User: The target is a DnaB-like helicase N-terminal domain-containing protein from Acinetobacter guillouiae, possibly just one domain of it.

Target sequence: MIELFSIPVEQAILSTVIGTDQGMDEYIEQIDSSDFYAAQHQIIWTHVKSQFVKGEAYDQVMIWELIRANAVEVNAVDEKFILNLMGCYCPH

The starting design, a 63-residue minibinder: SKLRMLRLFREPIKAHPQGQAMLVQIAKESREVYGNEELREEAVEILREMGVSDKEIEELLAA

A model of the two together, with the target as the first chain:
Amino acid sequence: MIELFSIPVEQAILSTVIGTDQGMDEYIEQIDSSDFYAAQHQIIWTHVKSQFVKGEAYDQVMIWELIRANAVEVNAVDEKFILNLMGCYCPH
Amino acid sequence: SKLRMLRLFREPIKAHPQGQAMLVQIAKESREVYGNEELREEAVEILREMGVSDKEIEELLAA
């Protein structure tokens, strides 16, 4: 069975969590990387979960720094992808 | 599953400065791209909770 995906739902969740980066504990605990359809979103969420567990920051700047330090991940998720996630949910 | 994710995050999304724009996009793509009326209705209901009128919702989704 192919699950219907919704990229906008994934974008909304990631933007909200990274943009707030506090008070999200119960929400972060209930979502796993495998709940995301987009591979780029899974990469981002894996770092969010790791940072959350360590008690470290998971804001936009920190998540980008973690990704760009990983030669494999940075090929899939560049800085433009992160910036667009945070600032371009305008319909157009 | 995406309906559950949206329901889980409804309050944080409502509080987000771009929350309305995100919900509008969810509603438009749920019908137009994925054929998911249930997800669209959930996004619309959240917009209503935020105080967006049915007329304004209709206009936003038509754009």

Where does it sit on the target?

Expert: It covers a largely hydrophobic site: the target's Leu4 to Ser6 loop, the helix carrying Pro8, Val9, Ala12, Ile13, Thr16 and Val17, and nearby Met24, Tyr27, Ile31, Asp35, Phe36 and Tyr89. Binder helices 1 and 2 supply most of the contact. Structures and outcomes alike are computed rather than measured, with each effect read from a comparison of predicted interfaces. Every round is built on and judged against the best design so far, called the template.

User: What does H16F do?

Expert: Binder His16 lies in a loop against target Thr16. With phenylalanine there, the design is a far poorer predicted binder, so the template stays. No reliable pose emerges, and I can only infer that the larger, nonpolar ring is ill suited to this spot beside a threonine.

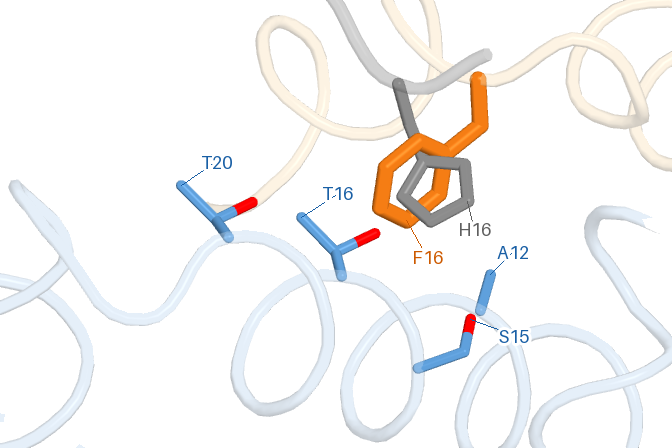
Close-up of H16F, with the old side chain gray, the new one orange, and target Ala12, Ser15, Thr16 and Thr20 blue. Throughout, dashed lines are the polar contacts of just the one model drawn; the text follows the consensus of the predictions, so the two can differ.

User: And F9W?

Expert: Phe9, on binder helix 1, nestles among target Ile13, Val17, Tyr27 and Ile31. The modelled interface deteriorates, and phenylalanine is retained. The variant cannot be placed with confidence, but tryptophan's double ring may be too large for this hydrophobic pocket.

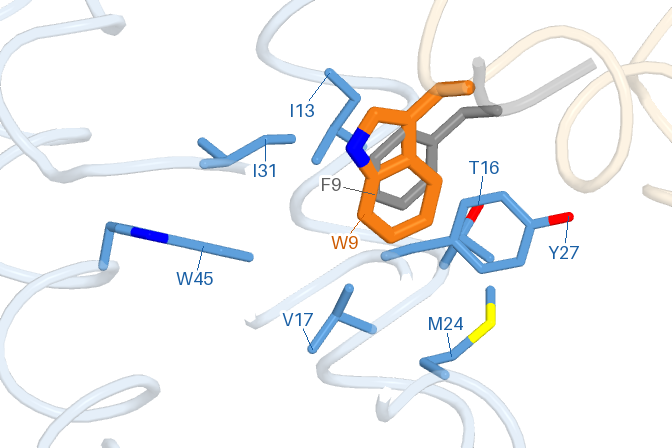
F9W among target Ile13, Val17, Tyr27 and Ile31.

User: What about P12G with V24S?

Expert: Binder Pro12, in helix 1, rests against target Met24 and Tyr27, while Val24 in helix 2 has no consistent target contact. The pair gives a poorer predicted binder and is dropped. There is no dependable pose to inspect. Glycine may give up nonpolar contact and loosen the helix, though V24S could also contribute.

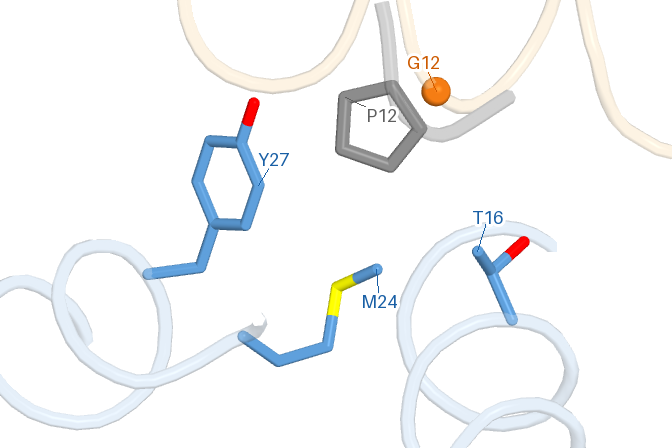
P12G beside target Thr16, Met24 and Tyr27.

User: How do F9V and P12H fare together?

Expert: Binder Phe9 and Pro12 cover adjoining hydrophobic patches that share target Tyr27. Here the modelled interface deteriorates sharply, leaving the template unchanged. The binder's placement is uncertain. Valine plausibly underfills the pocket while histidine brings polarity to a greasy surface, but their effects cannot be separated.

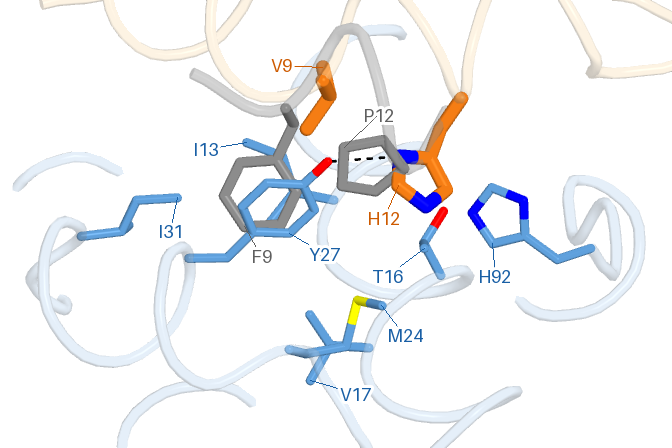
F9V and P12H with target Ile13, Val17, Met24, Tyr27 and Ile31.

User: What happens with K2A and A21Y?

Expert: Binder Lys2, at the start of helix 1, touches target Phe5 and Ser6, forms a salt bridge with Glu10 and hydrogen bonds to the Asp35 backbone. Ala21, in binder helix 2, grazes target Tyr89. This design is a far better predicted binder and becomes the template.

Ala2 still touches Phe5 and Ser6, and its backbone now hydrogen bonds to that of target Leu4. Tyr21 only brushes target Cys88 and Tyr89. Elsewhere, binder Leu6 reaches target Val9 and binder Glu29 hydrogen bonds to target Ser6, while binder Gln25 eases off target Pro8. A small residue at position 2 may let helix 1 settle closer, although this round isolates neither substitution.

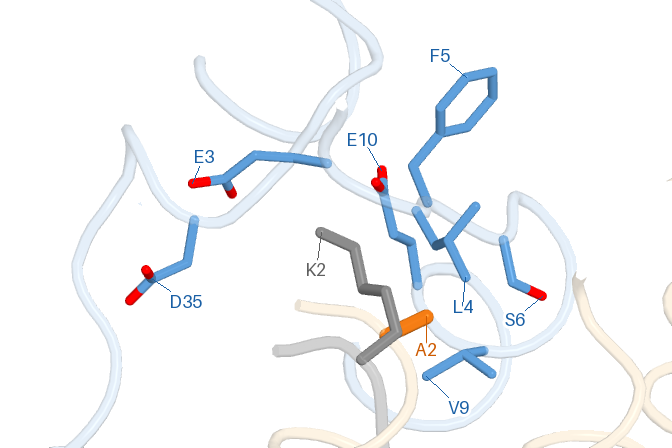
K2A with target Leu4, Phe5, Ser6, Glu10 and Asp35.

User: On that template, what do A2M and H16T do?

Expert: Binder Ala2 holds the backbone bond to target Leu4, and binder His16 leans on target Thr16. The modelled interface deteriorates greatly, so neither substitution is kept. Met2 touches target Phe5, Ser6 and Val9, but the Leu4 bond disappears and binder Leu6 leaves Val9. The new threonine only skims target Thr16 and Thr20. Changes at either position could explain the result.

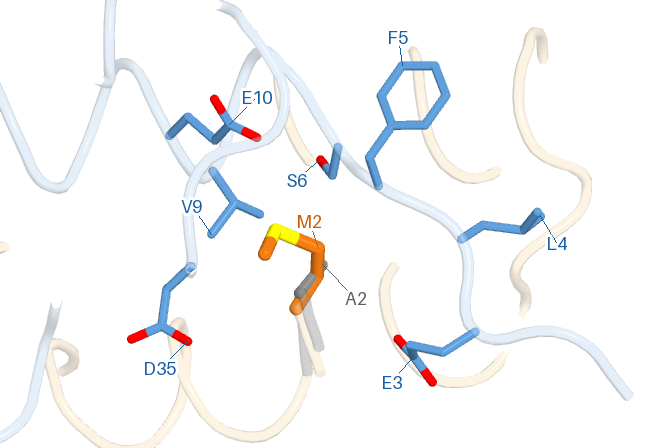
A2M near target Leu4, Phe5, Ser6 and Val9.

User: What about F9Y with I13H?

Expert: In binder helix 1, Phe9 occupies its hydrophobic pocket and Ile13 lightly touches target Ala12 and Thr16. The result is a far poorer predicted binder, and the template stands. Tyr9 remains in the pocket and hydrogen bonds to the target's Tyr27 backbone, His13 meets Ala12, and binder Glu29 loses its bond to target Ser6. Burying polar groups may cost more than the new bond repays, with either substitution potentially responsible.

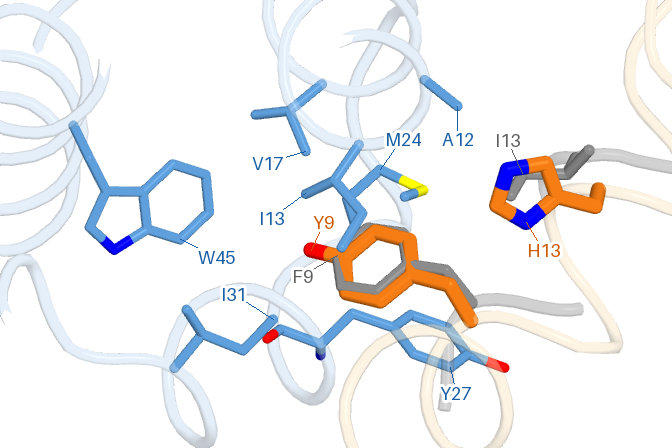
F9Y and I13H with target Ala12, Ile13, Val17, Met24, Tyr27 and Ile31.

User: And A2F alone?

Expert: Binder Ala2 lies along the target's Leu4 to Ser6 loop. Replacing it makes the modelled interface deteriorate severely, so alanine stays. Phe2 contacts target Phe5, Ser6 and Val9 and makes a backbone hydrogen bond with Glu3, but the Leu4 bond is gone, as is binder Leu6's contact with Val9. This single change suggests that bulk here disturbs the seating of helix 1.

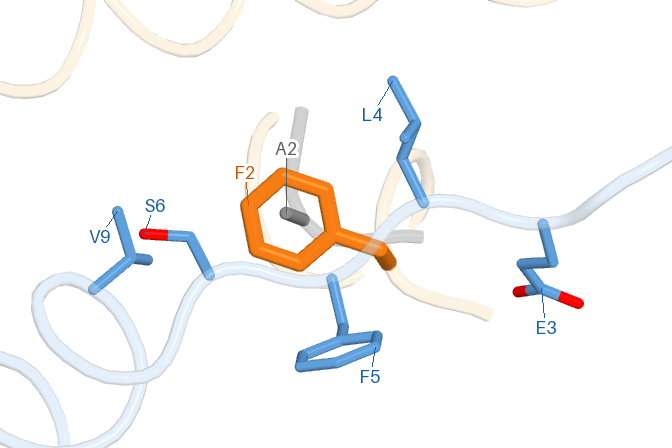
A2F beside target Glu3, Leu4, Phe5, Ser6 and Val9.

User: What does Q18Y change?

Expert: Gln18, in a binder loop, just reaches target Tyr89 and Cys90. Predicted binding is about the same, and the substitution is not adopted. Tyr18 lies more fully against Tyr89, while binder Glu29's bond to target Ser6 is lost. Extra contact at this edge seems to offer little net benefit.

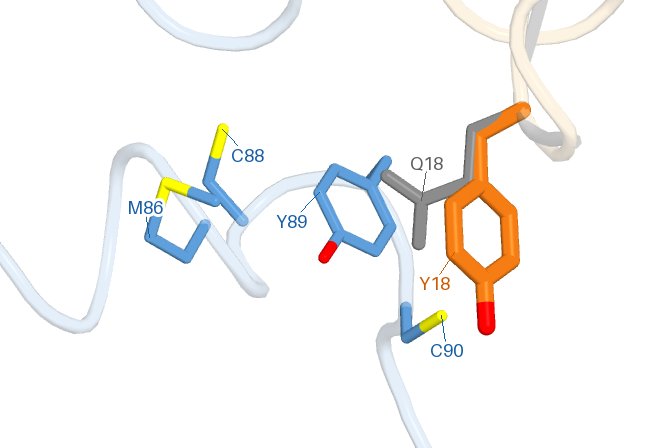
Q18Y with target Met86, Cys88, Tyr89 and Cys90.

User: How does M5V fare?

Expert: Met5 extends from binder helix 1 to target Ile13, Asp35 and Phe36. Valine makes a poorer predicted binder and is set aside. It keeps only Ile13, probably because its short, branched side chain lacks methionine's reach. Binder Leu6 also loses target Val9, and binder Glu29 its Ser6 bond. Gains by binder Tyr34 on target Phe5, Ser6 and Pro8 evidently do not compensate.

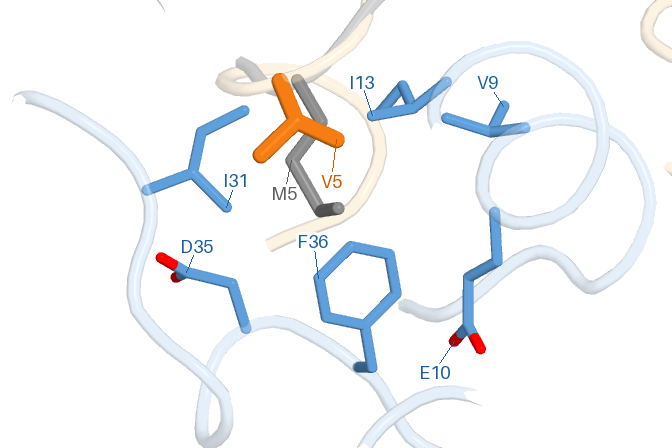
M5V among target Ile13, Ile31, Asp35 and Phe36.

User: And Q25W?

Expert: Gln25, on binder helix 2, makes only glancing contact with target Pro8. The modelled interface holds level, so the template is unchanged. Trp25 spans target Pro8 and Tyr89, and binder Tyr34 gains contact with target Phe5 and Ser6 plus a hydrogen bond to the Ile7 backbone. Binder Glu29 loses its Ser6 bond. The contacts do not explain why these gains bring no advantage.

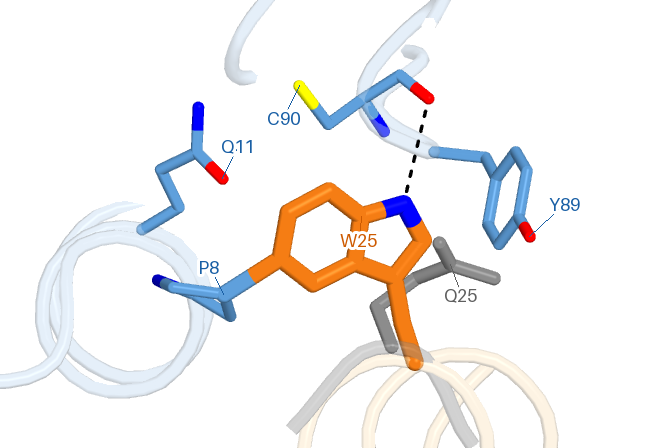
Q25W near target Pro8, Gln11, Tyr89 and Cys90.

User: What happens with A2W?

Expert: Binder Ala2 touches target Phe5 and Ser6 and bonds to the Leu4 backbone. With tryptophan, the design is a much poorer predicted binder and is discarded. Trp2 spreads over target Leu4, Phe5, Ser6, Val9 and Glu10, yet the backbone bond vanishes, along with binder Leu6's contact with Val9 and binder Glu29's bond to Ser6. As with phenylalanine, broader side-chain contact appears not to replace a close backbone fit.

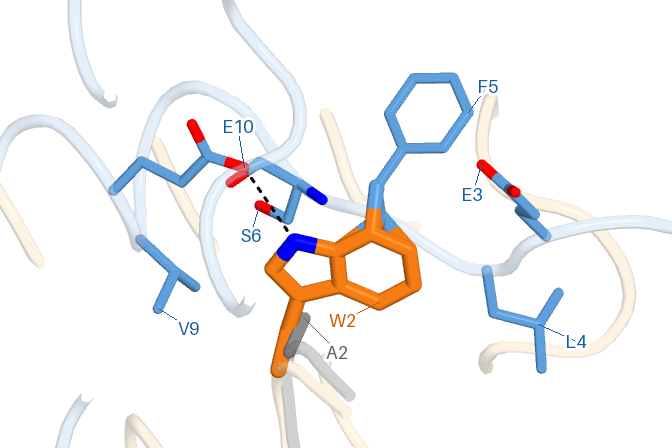
A2W with target Leu4, Phe5, Ser6, Val9 and Glu10.

User: What about R4Y with E29R?

Expert: Arg4, in binder helix 1, forms a salt bridge with target Asp35. Glu29, in helix 2, bonds to target Ser6 and touches Pro8. This round leaves predicted binding essentially unchanged, and neither substitution carries forward. Tyr4 merely grazes target Gln30, while Arg29 keeps the Pro8 contact. Both polar links appear dispensable, unless the substitutions offset each other.

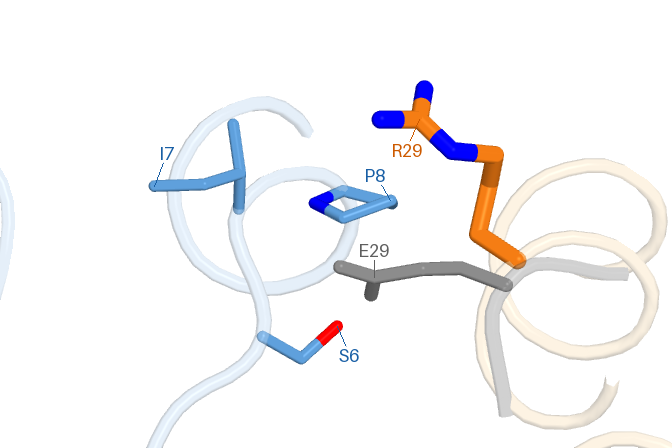
E29R beside target Ser6, Ile7 and Pro8.

User: And M22I with E29L?

Expert: Both sit on binder helix 2, Met22 against target Ala12 and Glu29 at target Ser6 and Pro8. The modelled interface deteriorates, so the template remains. Ile22 touches target Tyr89 instead of Ala12, Leu29 keeps Pro8 without the Ser6 bond, and binder Tyr34 gains contact with target Phe5, Ser6 and Ile7. Other rounds lose that bond harmlessly, which makes leaving Ala12 a plausible cause, though it is not isolated.

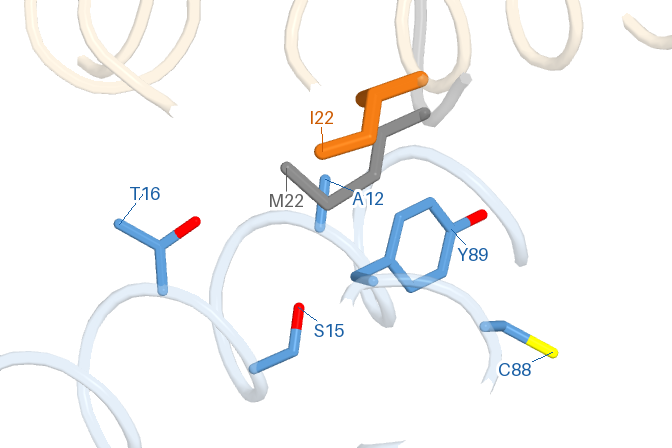
M22I with target Ala12, Ser15, Thr16 and Tyr89.

User: What does Q25V do?

Expert: Binder Gln25 sits at the fringe of target Pro8. The modelled interface improves, and this design becomes the template. Val25 rests against the proline, while binder Tyr34 gains contact with target Phe5 and Ser6 and bonds to the Ile7 backbone. Binder Glu29's Ser6 bond is lost. Q25W produces similar changes around Tyr34 without benefit, so the advantage may lie in how a compact, nonpolar side chain fits the proline ring.

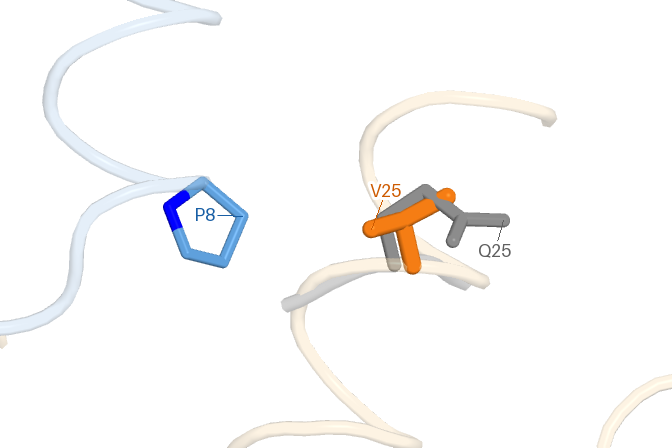
Q25V next to target Pro8.

User: How do L6F and F9M fare on that template?

Expert: Binder Leu6 covers target Val9, and binder Phe9 contacts target Ile13, Val17, Tyr27 and Ile31. The variant is neither a better nor a poorer predicted binder, and it is not kept. Phe6 retains Val9, and Met9 touches target Ile13, Thr16 and Tyr27. Binder Met5 and Gln18 lose target Phe36 and Tyr89, respectively. Flexible, nonpolar methionine seems acceptable in the pocket, at least alongside Phe6.

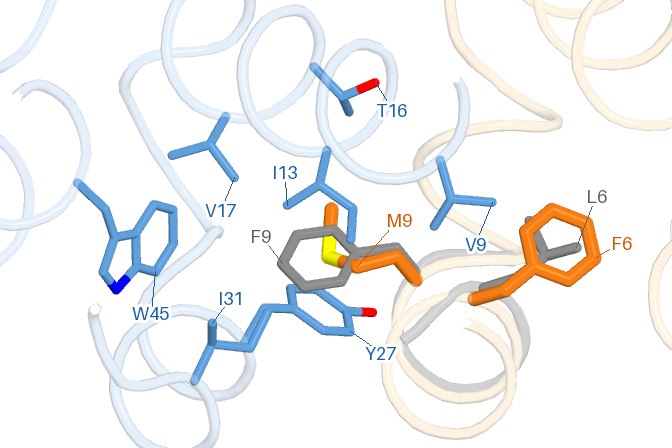
F9M and L6F with target Val9, Ile13, Thr16, Val17, Tyr27 and Ile31.

User: What about Y34M?

Expert: Tyr34, on binder helix 2, lies against target Phe5, Ser6 and Pro8 and hydrogen bonds to the Ile7 backbone. A poorer predicted binder results, so tyrosine stays. Met34 finds no lasting contact with the target, probably because it offers neither the flat ring nor the hydroxyl.

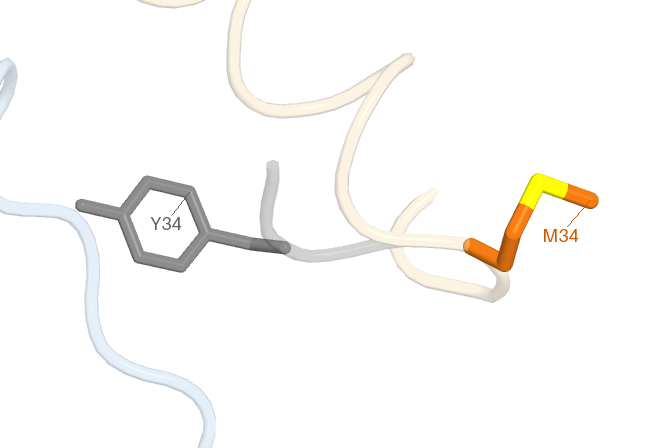
Close-up of Y34M, with the old binder laid onto the new pose.

User: And E11K?

Expert: Glu11, on binder helix 1, only brushes target Tyr27. Reversing its charge leaves the modelled interface about as good as before, and the template keeps glutamate. Lys11 brushes the same tyrosine, while binder Val25 loses its contact with target Pro8. Position 11 is probably too peripheral for its charge to matter much.

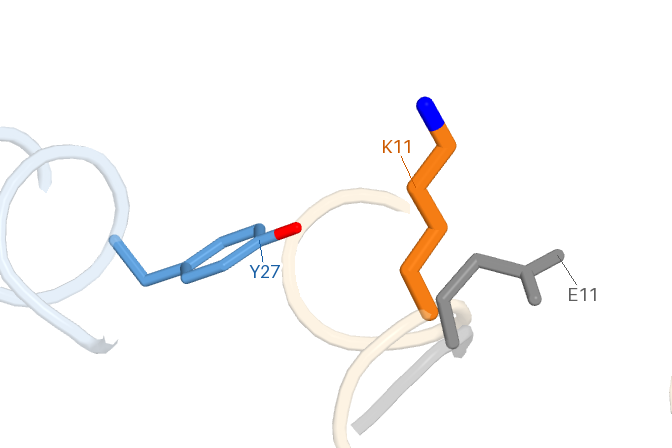
E11K beside target Tyr27.

User: What happens with A2Y and L39S?

Expert: Binder Ala2 bonds to the target's Leu4 backbone, and Leu39 reaches from binder helix 3 to target Val9. The modelled interface deteriorates heavily, and both substitutions are dropped. Tyr2 touches target Leu4, Phe5 and Ser6 without the backbone bond, and Ser39 scarcely reaches Val9. Binder Tyr34 loses its Ser6 contact and its bond to target Ile7. Bulk at position 2 is again a likely factor, but uncovering Val9 may also matter.

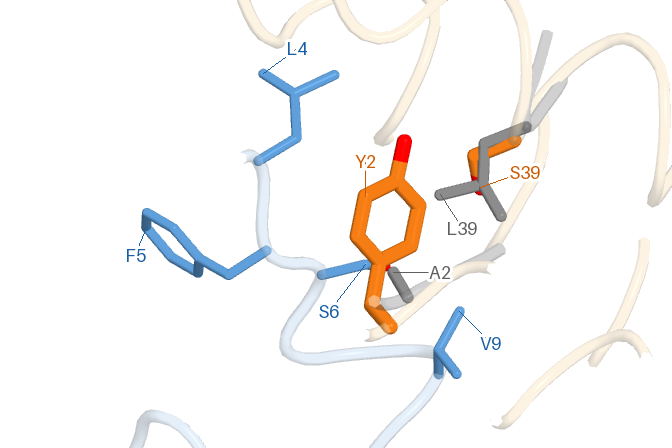
A2Y and L39S with target Leu4, Phe5, Ser6 and Val9.

User: Which design ranks highest overall?

Expert: The one carrying K2A, A21Y and Q25V. It is a far better predicted binder than the start, with moderate confidence in its modelled interface.

Its sequence: SALRMLRLFREPIKAHPQGQYMLVVIAKESREVYGNEELREEAVEILREMGVSDKEIEELLAA

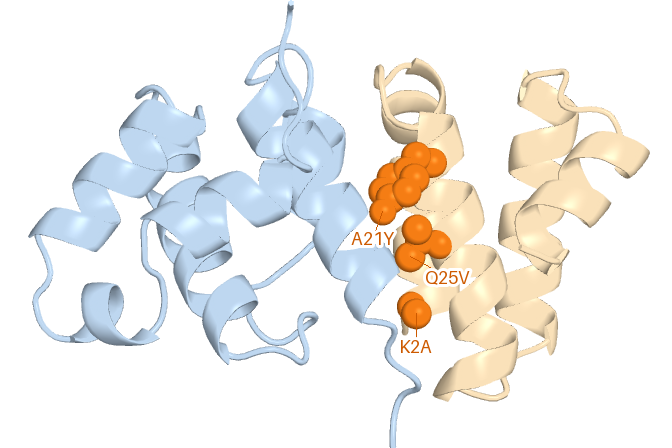
The whole final complex, with the target pale blue, the binder pale orange, and side chains that differ from the start as orange spheres.

User: So what does this target want from a binder?

Expert: The predictions favor a closely seated, nonpolar face on helix 1. That means small alanine at binder position 2, with its backbone bonded to target Leu4, and long methionine at 5, reaching target Ile13 and Phe36. Position 9 suits phenylalanine in the pocket of target Ile13, Val17, Tyr27 and Ile31, with methionine tolerated alongside L6F. Binder Leu8 and Pro12 cover target Tyr27, and binder His16 is preferred to phenylalanine beside target Thr16.

Around target Pro8 and Val9, the favored design uses compact valine at binder position 25, supported by Leu6, Ile26 and Leu39. Binder Tyr34 adds ring contact and a bond to the target backbone, and binder Met22 covers target Ala12.

The predictions argue against bulk at position 2, shortening Met5, tryptophan at 9 and removing the Tyr34 ring. More tentatively, because the evidence comes from paired substitutions, they disfavor small or polar residues at 9 and replacing Pro12, Met22 or Leu39. The changes at 4, 11 and 18, and arginine at 29, make little predicted difference.